Scientist: The surface this antibody Fv covers is a helix and the loop after it, on an HTH merR-type domain-containing protein from a Bacteroidota bacterium.

The target sequence is: MPSTKRYYTLSEIATLLHVPEYQARRWVRLFLALPPRKMYRIPAESLPLLQKVRTGVYVHRLRGQELRAFVEGKANLPTAVDYPTLLRTLLAEIEACLKELGDPPLKEP

The starting binder is: VH: EVKLVESGGGLVKPGGSLKLSCAASGFDLDEYEMSWVRQTADKRLEWVASIYLGGFIYYSGSVKGRFTISRDIARNILYLQMSSLRSEDTAMYYCAREDDRTDTIAYWGQGTLVTVSA VL: DVVVTQTPLSLPVSLGDQASISCRSSQSLLGNDGYNYLEWYLQKPGQSPKLLIYKASNRLSGVPDRFSGSGSGTDFTLKISRVEAEDLGVYYCFQDLQLPLTFGGGTKLEIK

Predicted structure:
Amino acid sequence: MPSTKRYYTLSEIATLLHVPEYQARRWVRLFLALPPRKMYRIPAESLPLLQKVRTGVYVHRLRGQELRAFVEGKANLPTAVDYPTLLRTLLAEIEACLKELGDPPLKEP
Amino acid sequence: EVKLVESGGGLVKPGGSLKLSCAASGFDLDEYEMSWVRQTADKRLEWVASIYLGGFIYYSGSVKGRFTISRDIARNILYLQMSSLRSEDTAMYYCAREDDRTDTIAYWGQGTLVTVSA
Amino acid sequence: DVVVTQTPLSLPVSLGDQASISCRSSQSLLGNDGYNYLEWYLQKPGQSPKLLIYKASNRLSGVPDRFSGSGSGTDFTLKISRVEAEDLGVYYCFQDLQLPLTFGGGTKLEIK
């Protein structure tokens, strides 16, 4: 993928994550150590972190400190997690990104 | 329901100190940008200070070095510590919260009056 | 610093008239996202300011459609198509693009 884009705008992040712009702005403000701006330049290396935030919110329904612990890799998921539903949700997100971008998946587990 | 209630205003002499409080309810302070805005008797509005997510703090030039914005997350209270007060600091002080959907400072309290007079 | 200049300072009107308030910025308020970071507030006597218009032209939910904002870059206008008694007060424009954040000097809309 020749799109080794170094920086994204907030609108581009929202598109890549399939969320409203205000949601992307909130996650950028909460989870990235960037000075607050109206004209964001979001490093491409931050995209995996923001994708992990999305998974924590929409798949695991986490908030607050539990979400932060999950994003930082400190949370243990319950052993009774419905893995088939979780996997189907993640596959649907990957397929949506592929359809929009026209490229292979950004990541493979 | 978002609610902001300022308190701690009063009469103070030049050179004095005063600490304003803003009690927030209906949301958590650590999730939103918060600001102080003041209004002088001639009805002019002036941005004073903002505290942003990630611990970034900005002050207007007129108050930098004299005022300190801070917050107590456990009690959900925003503060403005004012020192070296001058007569030009006389104003109604408003606490305000961002609205993340519109990216504006849309939620304002009722204000608390600070009078700096000899 | 970005200087925001409002005109007129006082705007006497009759009920039912159209009102127009100008806001000029010393620097462009157009962001790299294509939005103009210019807001309009109304402060009625004894109240805190209330947001009416954000990003130059978007009405906040609940704001009557007789209010409209327009303009781009450095020149902005708030129009009230038919002034009602509840519209009286002081109007402020506000730039939220660059620190320090700055307000216009206010325009008092009053009955003549």
């Amino acid at each position: 993928m020749p799109s080794t884009k170094r920086y994204y705008t907030l609108s581009e992040i929202a598109t890549l994550l399939h969320v409203p712009e205000y949601q992307a702005r909130r996650w950028v403000r909460l989870f990235l150590a960037l000075p607050p701006r109206k004209m964001y330049r979001i490093p491409a290396e931050s995209l995996p972190l923001l994708q992990k935030v999305r998974t924590g919110v929409y798949v695991h329904r986490l908030r607050g400190q539990e979400l932060r612990a999950f994003v930082e890799g400190k949370a243990n998921l319950p052993t009774a997690v419905d893995y088939p539903t979780l996997l189907r949700t993640l596959l649907a997100e990957i397929e949506a990104c592929l359809k929009e971008l026209g490229d292979p998946p950004l990541k493979e587990p | 329901e978002v609610k902001l209630v300022e308190s701690g205003g009063g009469l103070v002499k030049p050179g004095g100190s005063l600490k304003l409080s803003c009690a927030a309810s209906g949301f958590d302070l650590d999730e939103y940008e918060m600001s102080w805005v003041r209004q002088t008797a001639d009805k002019r509005l002036e941005w004073v200070a903002s505290i942003y997510l990630g611990g970034f703090i900005y002050y207007s030039g007129s108050v930098k070095g004299r005022f300190t914005i801070s917050r107590d997350i456990a009690r959900n209270i925003l503060y403005l510590q004012m020192s070296s007060l001058r007569s030009e600091d006389t104003a109604m002080y408003y606490c305000a919260r961002e609205d993340d959907r519109t990216d504006t400072i849309a939620y304002w309290g009722q204000g608390t009056l600070v009078t700096v007079s000899a | 610093d970005v200087v925001v200049t409002q005109t007129p300072l006082s705007l006497p009107v009759s009920l039912g008239d159209q009102a127009s308030i100008s806001c000029r910025s010393s620097q462009s308020l157009l962001g790299n996202d294509g939005y103009n970071y210019l807001e309009w507030y109304l402060q009625k006597p004894g109240q805190s300011p209330k947001l009416l218009i954000y990003k130059a032209s978007n009405r906040l939910s609940g704001v009557p459609d007789r209010f409209s904002g327009s303009g781009s870059g450095t020149d902005f206008t708030l129009k009230i198509s038919r002034v009602e008694a509840e519209d009286l007060g002081v109007y402020y424009c506000f730039q939220d693009l660059q620190l320090p954040l700055t307000f216009g000097g206010g325009t008092k809309l009053e009955i003549k």

Colleague: All structures and binding outcomes here are computed, not measured. Numbering is sequential along each chain. Binder residues carry VH or VL, and the rest are the target's.

Scientist: VH Glu33 in CDR-H1 grazes Arg29, and VL Asp33 in CDR-L1 sits near the like-charged Glu21. What happens to binding with VH Glu33→Asp and VL Asp33→Asn?

Colleague: It likely goes up, making this the best design so far. VH Asp33 forms a salt bridge with Arg29, and VL Asn33 rests against Met39. Better charge pairing and less repulsion may both help, although VH Asp103 loses its bridge to Arg29.

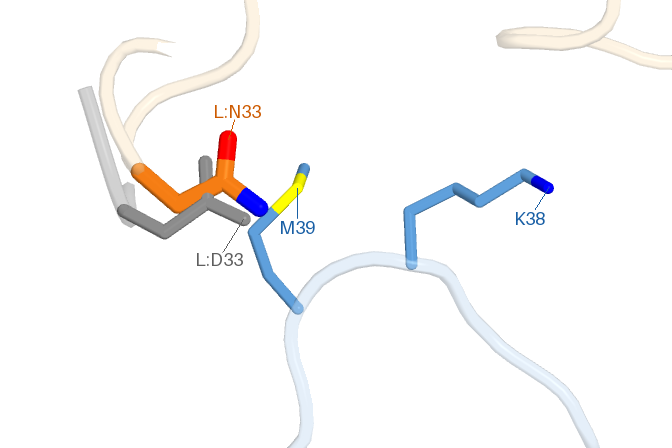
VL Asp33→Asn near Lys38 and Met39, with the old side chain gray, the new one orange and target residues blue. These views use one predicted model apiece and draw its polar contacts as dashes; the text goes by what most predictions agree on, which may be fewer bonds.

Scientist: VH Gly54 in CDR-H2 has no steady contact. In CDR-H3, VH Glu98 pairs with Arg25 and Arg29, and VH Asp100 with Arg26. Would VH Gly54→Phe, VH Glu98→Asp and VH Asp100→Glu hurt the grip?

Colleague: No, they are predicted to improve it, so this becomes the best design so far. VH Phe54 lies across Leu30, Phe31, Leu32 and Ala33. VH Glu100 keeps the Arg26 bridge and adds a backbone hydrogen bond with Arg25, while VH Asp98 only brushes Arg29. Burying hydrophobic surface plausibly helps, but no mutation is tested alone.

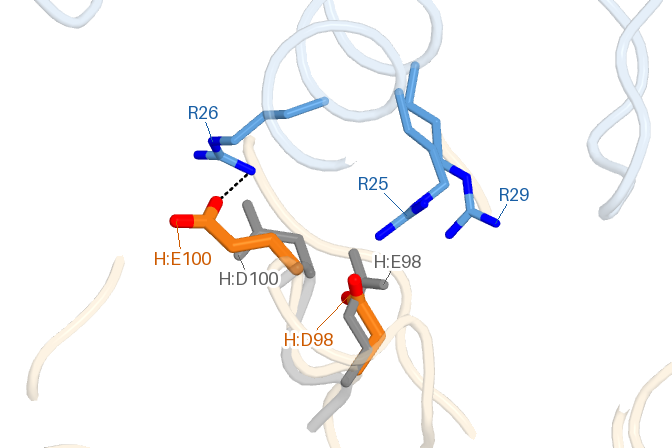
VH Asp100→Glu and VH Glu98→Asp beside Arg25, Arg26 and Arg29.

Scientist: VH Tyr58 leans on Pro36, VL Gly31 skims Met39, and VL Leu97 skims Lys38 and Met39. Say whether VH Tyr58→Met, VL Gly31→Phe and VL Leu97→Tyr raise binding.

Colleague: They don't; predicted binding falls sharply, and no reliable pose emerges. Losing a ring against proline, or crowding the region around Met39, could be responsible.

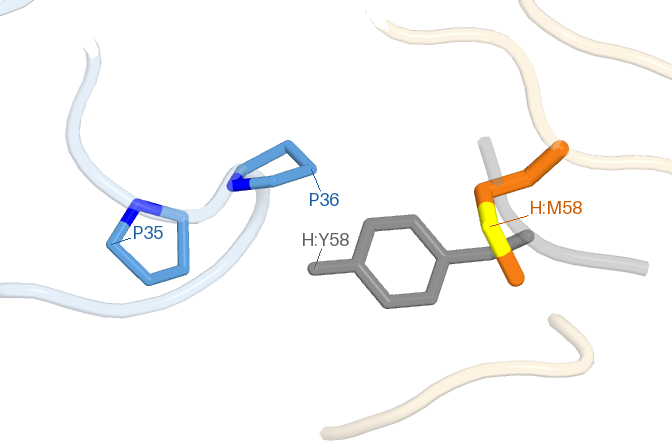
VH Tyr58→Met near Pro35 and Pro36.

Scientist: VH Glu31 bonds with Arg26 and touches Leu30, VH Phe54 covers Leu30 through Ala33, and VH Phe56 covers Ala33 through Pro36. Is VH Glu31→Asp with VH Phe54→Leu and VH Phe56→Glu an improvement or a regression?

Colleague: A large predicted regression, with a shifted pose. VH Asp31 still holds Arg26, but VH Leu54 makes only glancing contact, and VH Glu56 keeps just Pro36. This nonpolar stretch probably suits broad rings better than a smaller or charged side chain.

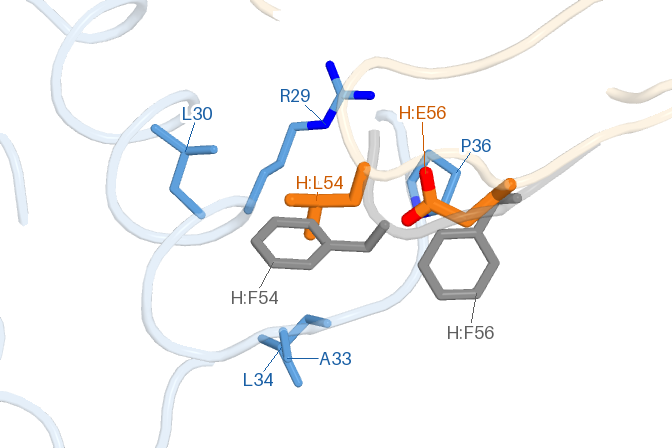
VH Phe54→Leu and VH Phe56→Glu near Leu30, Ala33 and Pro36, with the old binder laid onto the new pose.

Scientist: VH Tyr32 rests on Arg26, and VH Asp103 pairs with Arg25, Arg29 and Lys38. Quickly, do VH Tyr32→Ala and VH Asp103→Arg make it bind better?

Colleague: No, it is predicted to bind far worse, with no dependable placement. Putting arginine among positive charges probably causes repulsion, and alanine removes a ring from Arg26.

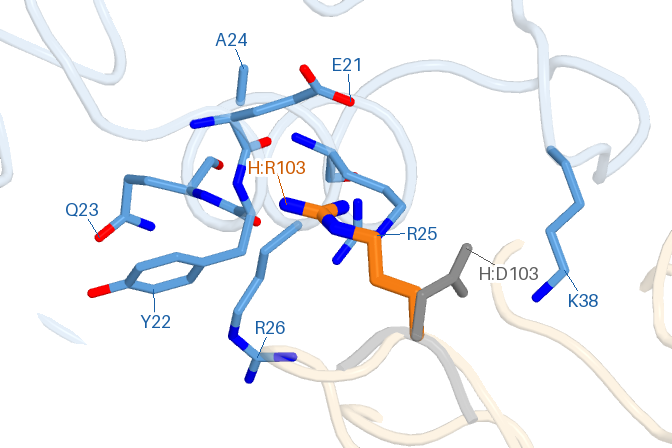
VH Asp103→Arg near Arg25, Arg26 and Lys38, laid onto the earlier design's pose.

Scientist: VH Glu100 engages Arg25 and Arg26, VL Asn33 touches Met39, and VL Tyr37 lies against Lys38. Comment on whether VH Glu100→Asp, VL Asn33→Asp and VL Tyr37→Asn favor binding.

Colleague: They disfavor it in the prediction. VH Asp100 keeps those contacts and adds a bridge to Arg29, but VL Asp33 again faces Glu21, and VL Asn37 hardly reaches Lys38. Repulsion and lost packing may outweigh the gain.

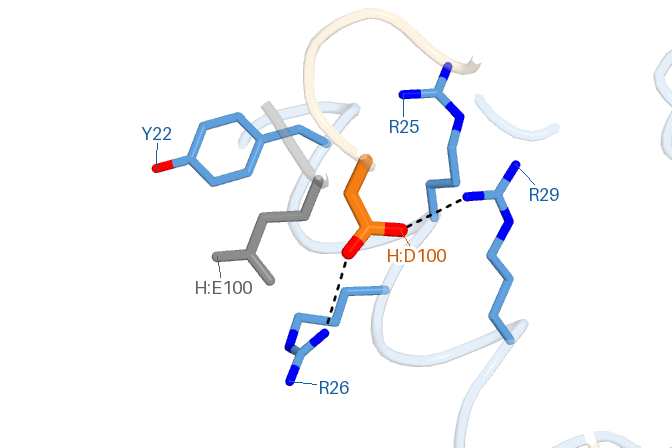
VH Glu100→Asp among Tyr22, Arg25, Arg26 and Arg29.

Scientist: VH Tyr52 sits against Pro36, which VH Phe56 also covers. What happens with VH Tyr52→Ser and VH Phe56→Val?

Colleague: Binding likely drops steeply, and the pose is uncertain. Aromatic faces stack well on proline, and these small replacements presumably leave the loop poorly covered.

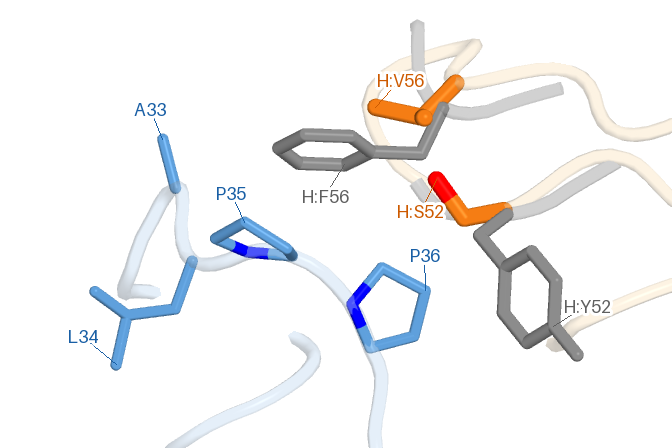
VH Phe56→Val and VH Tyr52→Ser near Ala33 through Pro36, laid onto the earlier design's pose.

Scientist: VH Tyr32 contacts Arg26, VH Asp33 pairs with Arg29, and VH Tyr52 meets Pro36. Would VH Tyr32→His, VH Asp33→Ile and VH Tyr52→Asn hurt?

Colleague: Yes, they are expected to weaken binding greatly, leaving no trustworthy pose. Isoleucine cannot form a salt bridge and asparagine has no ring to stack, so both losses may matter.

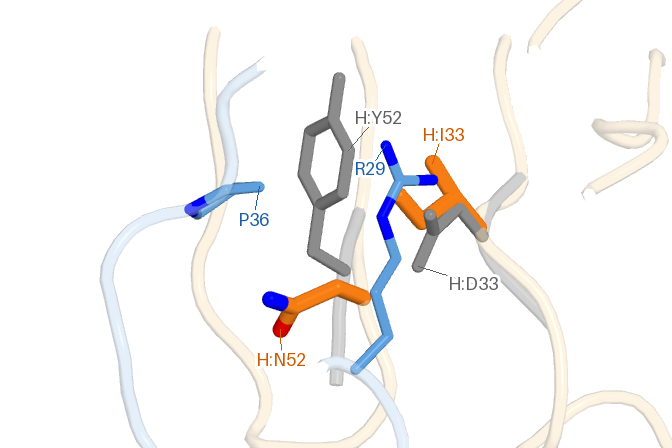
VH Tyr52→Asn and VH Asp33→Ile near Arg29 and Pro36, laid onto the earlier design's pose.

Scientist: VH Leu53 touches Leu30, where the VH Phe54 patch begins. Say whether VH Leu53→Asn with VH Phe54→Leu raises binding.

Colleague: It doesn't; modelled binding is much lower. VH Asn53 keeps Leu30 and hydrogen-bonds to the Arg29 backbone, but VH Leu54 reaches only Leu30. The new bond apparently cannot make up for the reduced coverage.

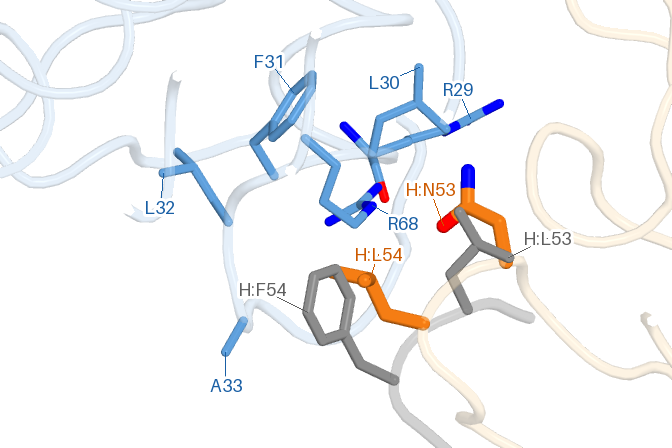
VH Phe54→Leu and VH Leu53→Asn beside Arg29 through Ala33.

Scientist: VH Tyr52 and VH Phe56 share Pro36, with VH Leu53 on Leu30. Does combining VH Tyr52→Ser, VH Leu53→Thr and VH Phe56→His improve on the best design so far, or regress?

Colleague: It regresses badly in the prediction. VH Thr53 bonds to the Arg29 backbone, but VH Ser52 has no stable contact, VH His56 only grazes the loop, and the VH Asp33 bridge disappears. A smaller, more polar ring seems a poor substitute for phenylalanine.

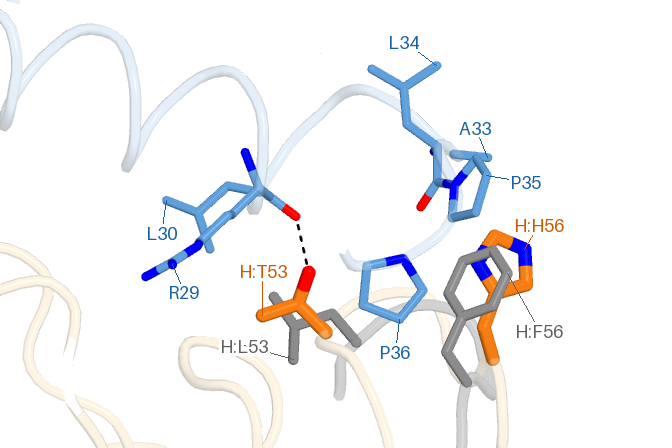
VH Phe56→His and VH Leu53→Thr near Arg29, Leu30 and Ala33 through Pro36.

Scientist: VH Arg101 packs against Tyr22 and hydrogen-bonds to it, while VH Phe54 covers Leu30 through Ala33. Do VH Phe54→Glu and VH Arg101→Asp make it bind better?

Colleague: No, computed binding is far worse, without a credible pose. Glutamate would bring charge onto a hydrophobic patch, and aspartate may be too short to lie along Tyr22.

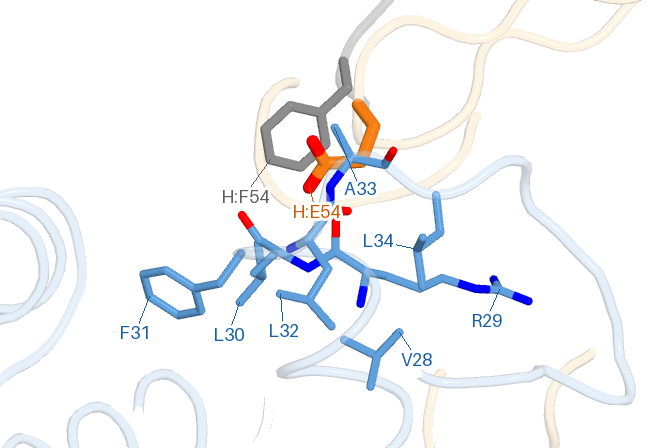
VH Phe54→Glu near Arg29 through Leu34, laid onto the earlier design's pose.

Scientist: VH Phe56 spans Ala33 through Pro36, and VL Tyr35 just reaches Glu21. Comment on whether VH Phe56→Leu and VL Tyr35→His favor binding.

Colleague: They strongly disfavor predicted binding. VH Leu56 retains only Pro36, and VL His35 makes no lasting contact. Since VL Tyr35 touches so little, the missing phenylalanine is the likelier cause, suggesting that hydrophobicity alone is not enough there.

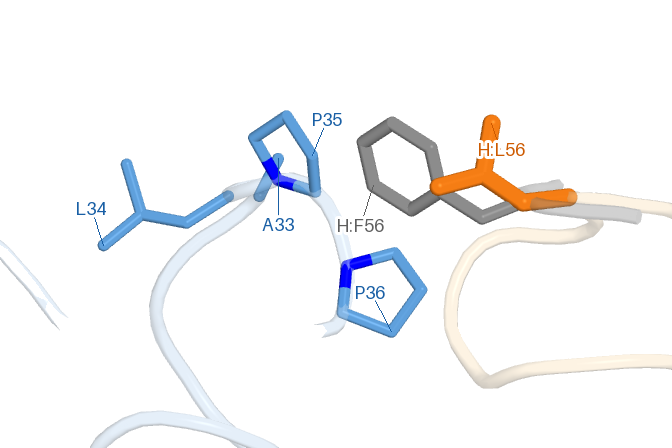
VH Phe56→Leu beside Ala33, Leu34, Pro35 and Pro36.

Scientist: VH Glu31 and VH Tyr32 both engage Arg26, and VH Tyr58 meets Pro36. What happens with VH Glu31→Pro, VH Tyr32→Arg and VH Tyr58→Asn?

Colleague: Binding likely falls a long way. The binder adopts a different pose, and none of the new residues holds a contact. Trading an acid for a base beside Arg26 probably contributes, as may losing the rings.

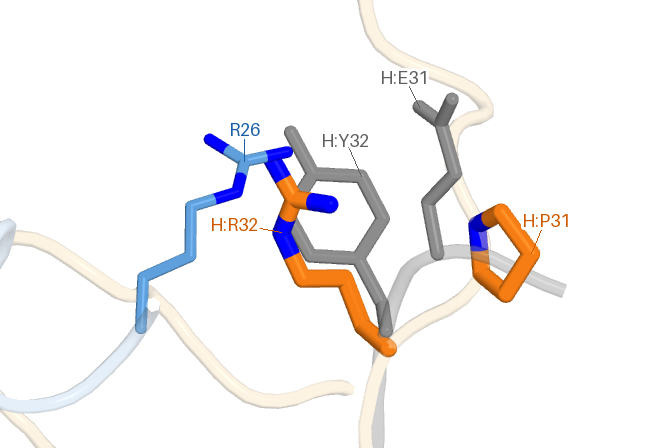
VH Glu31→Pro and VH Tyr32→Arg near Arg26, with the old binder laid onto the new pose.

Scientist: VH Glu31 bridges to Arg26 and shares Leu30 with VH Phe54. Would VH Glu31→Asp and VH Phe54→Asn hurt the grip?

Colleague: Yes, the predicted grip is much weaker. VH Asp31 preserves the bridge, and VH Asn54 hydrogen-bonds to the backbones of Arg29 and Leu34, but neither packs against Leu30. Again, polar bonds seem unable to replace hydrophobic burial.

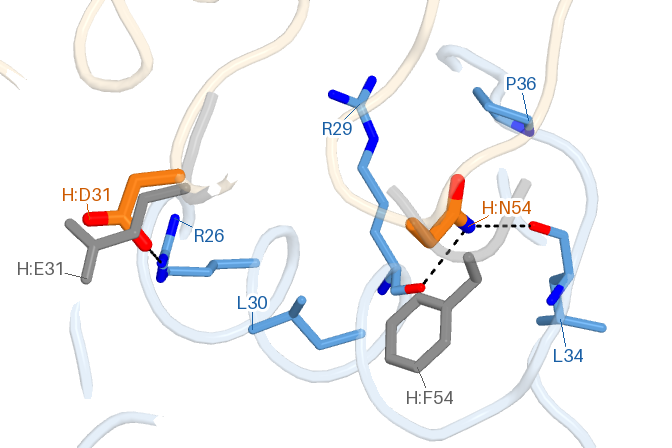
VH Phe54→Asn and VH Glu31→Asp near Arg26, Arg29 and Leu34, with the old binder laid onto the new pose.

Scientist: VH Glu31 and VH Glu100 both pair with Arg26, and VH Tyr52 touches Pro36. Say whether VH Glu31→Ile, VH Tyr52→Leu and VH Glu100→Asp raise binding.

Colleague: They don't; they lower it greatly in the model, and the pose shifts. VH Ile31 loses the salt bridge, VH Leu52 still meets Pro36, and VH Asp100 pairs with Arg25 and Arg26. The lost acid may matter, but with new bonds forming too, the contacts don't fully explain the drop.

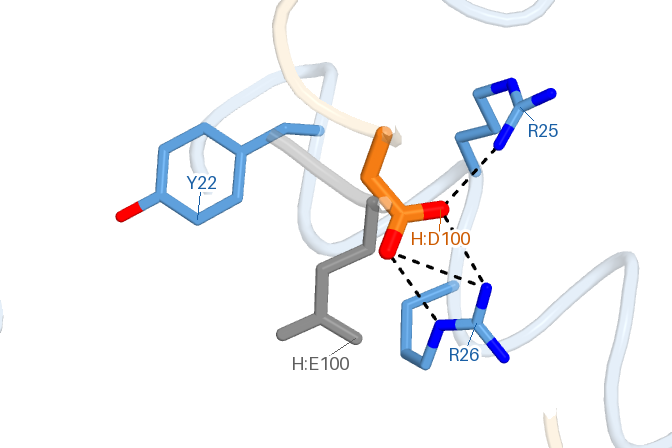
VH Glu100→Asp near Tyr22, Arg25 and Arg26.

Scientist: VL Tyr37 lies against Lys38, and VL Leu97 in CDR-L3 brushes Lys38 and Met39. Is VL Tyr37→Thr with VL Leu97→Arg an improvement or a regression?

Colleague: A predicted regression. VL Thr37 still contacts Lys38, and VL Arg97 grazes Met39. The contacts change too little to explain it, though added positive charge near Lys38 might be unfavorable.

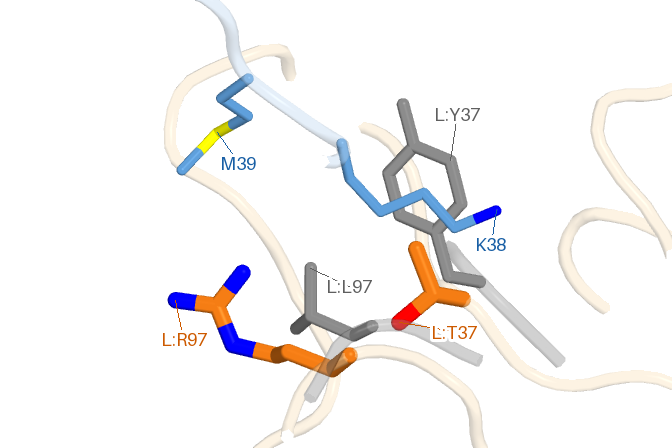
VL Leu97→Arg and VL Tyr37→Thr beside Lys38 and Met39.

Scientist: VH Glu31 pairs with Arg26, VH Tyr58 rests on Pro36, and VL Asn32 touches Met39. Do VH Glu31→Arg, VH Tyr58→Leu and VL Asn32→Gly make it bind better?

Colleague: No, it is expected to bind far worse, and no convincing pose appears. The new arginine would likely repel Arg26, while the other mutations remove packing surface.

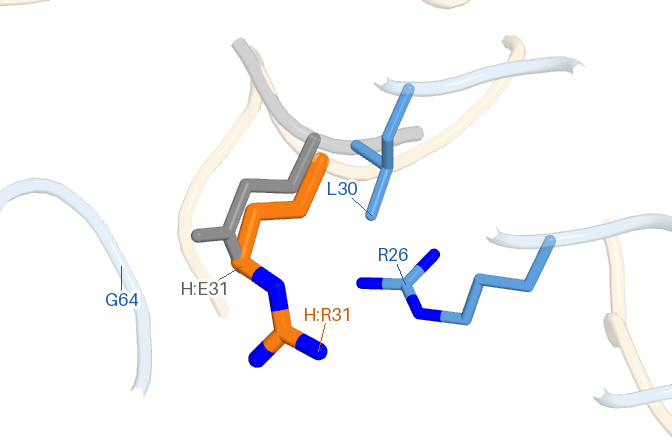
VH Glu31→Arg near Arg26, Leu30 and Gly64, laid onto the earlier design's pose.

Scientist: Which design comes out best overall?

Colleague: The second variant, carrying VH Glu33→Asp, VH Gly54→Phe, VH Glu98→Asp, VH Asp100→Glu and VL Asp33→Asn. Its predicted binding is far better than the start's, with moderate confidence in the interface.

Its sequence is: VH: EVKLVESGGGLVKPGGSLKLSCAASGFDLDEYDMSWVRQTADKRLEWVASIYLFGFIYYSGSVKGRFTISRDIARNILYLQMSSLRSEDTAMYYCARDDERTDTIAYWGQGTLVTVSA VL: DVVVTQTPLSLPVSLGDQASISCRSSQSLLGNNGYNYLEWYLQKPGQSPKLLIYKASNRLSGVPDRFSGSGSGTDFTLKISRVEAEDLGVYYCFQDLQLPLTFGGGTKLEIK

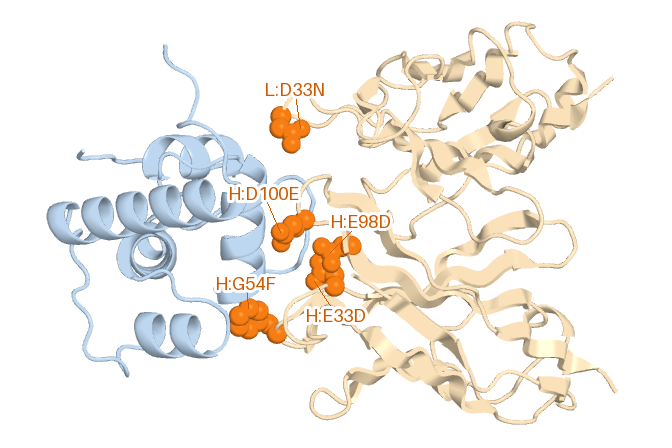
The whole final complex, with the target pale blue, the binder pale orange and side chains that differ from the start as orange spheres.

Scientist: So what does this target want from a binder?

Colleague: The predictions favor acids facing its basic residues and aromatic rings over its nonpolar stretch, though mutations always come in groups, so individual roles are inferred. VH Glu31, VH Asp33, VH Glu100 and VH Asp103 meet Arg25, Arg26 and Arg29, while VH Asp103 and VL Asp96 pair with Lys38. VH Phe54 and VH Phe56 cover Leu30 through Pro36, helped by VH Leu53 on Leu30 and by VH Tyr52 and VH Tyr58 on Pro36. Around the edges, VH Tyr32 lies on Arg26, VH Arg101 on Tyr22 and VL Tyr37 on Lys38.

The predictions argue against new positive charge facing the arginines, an acid at VL position 33 near Glu21, and smaller or polar replacements for the CDR-H2 rings, even when these add hydrogen bonds.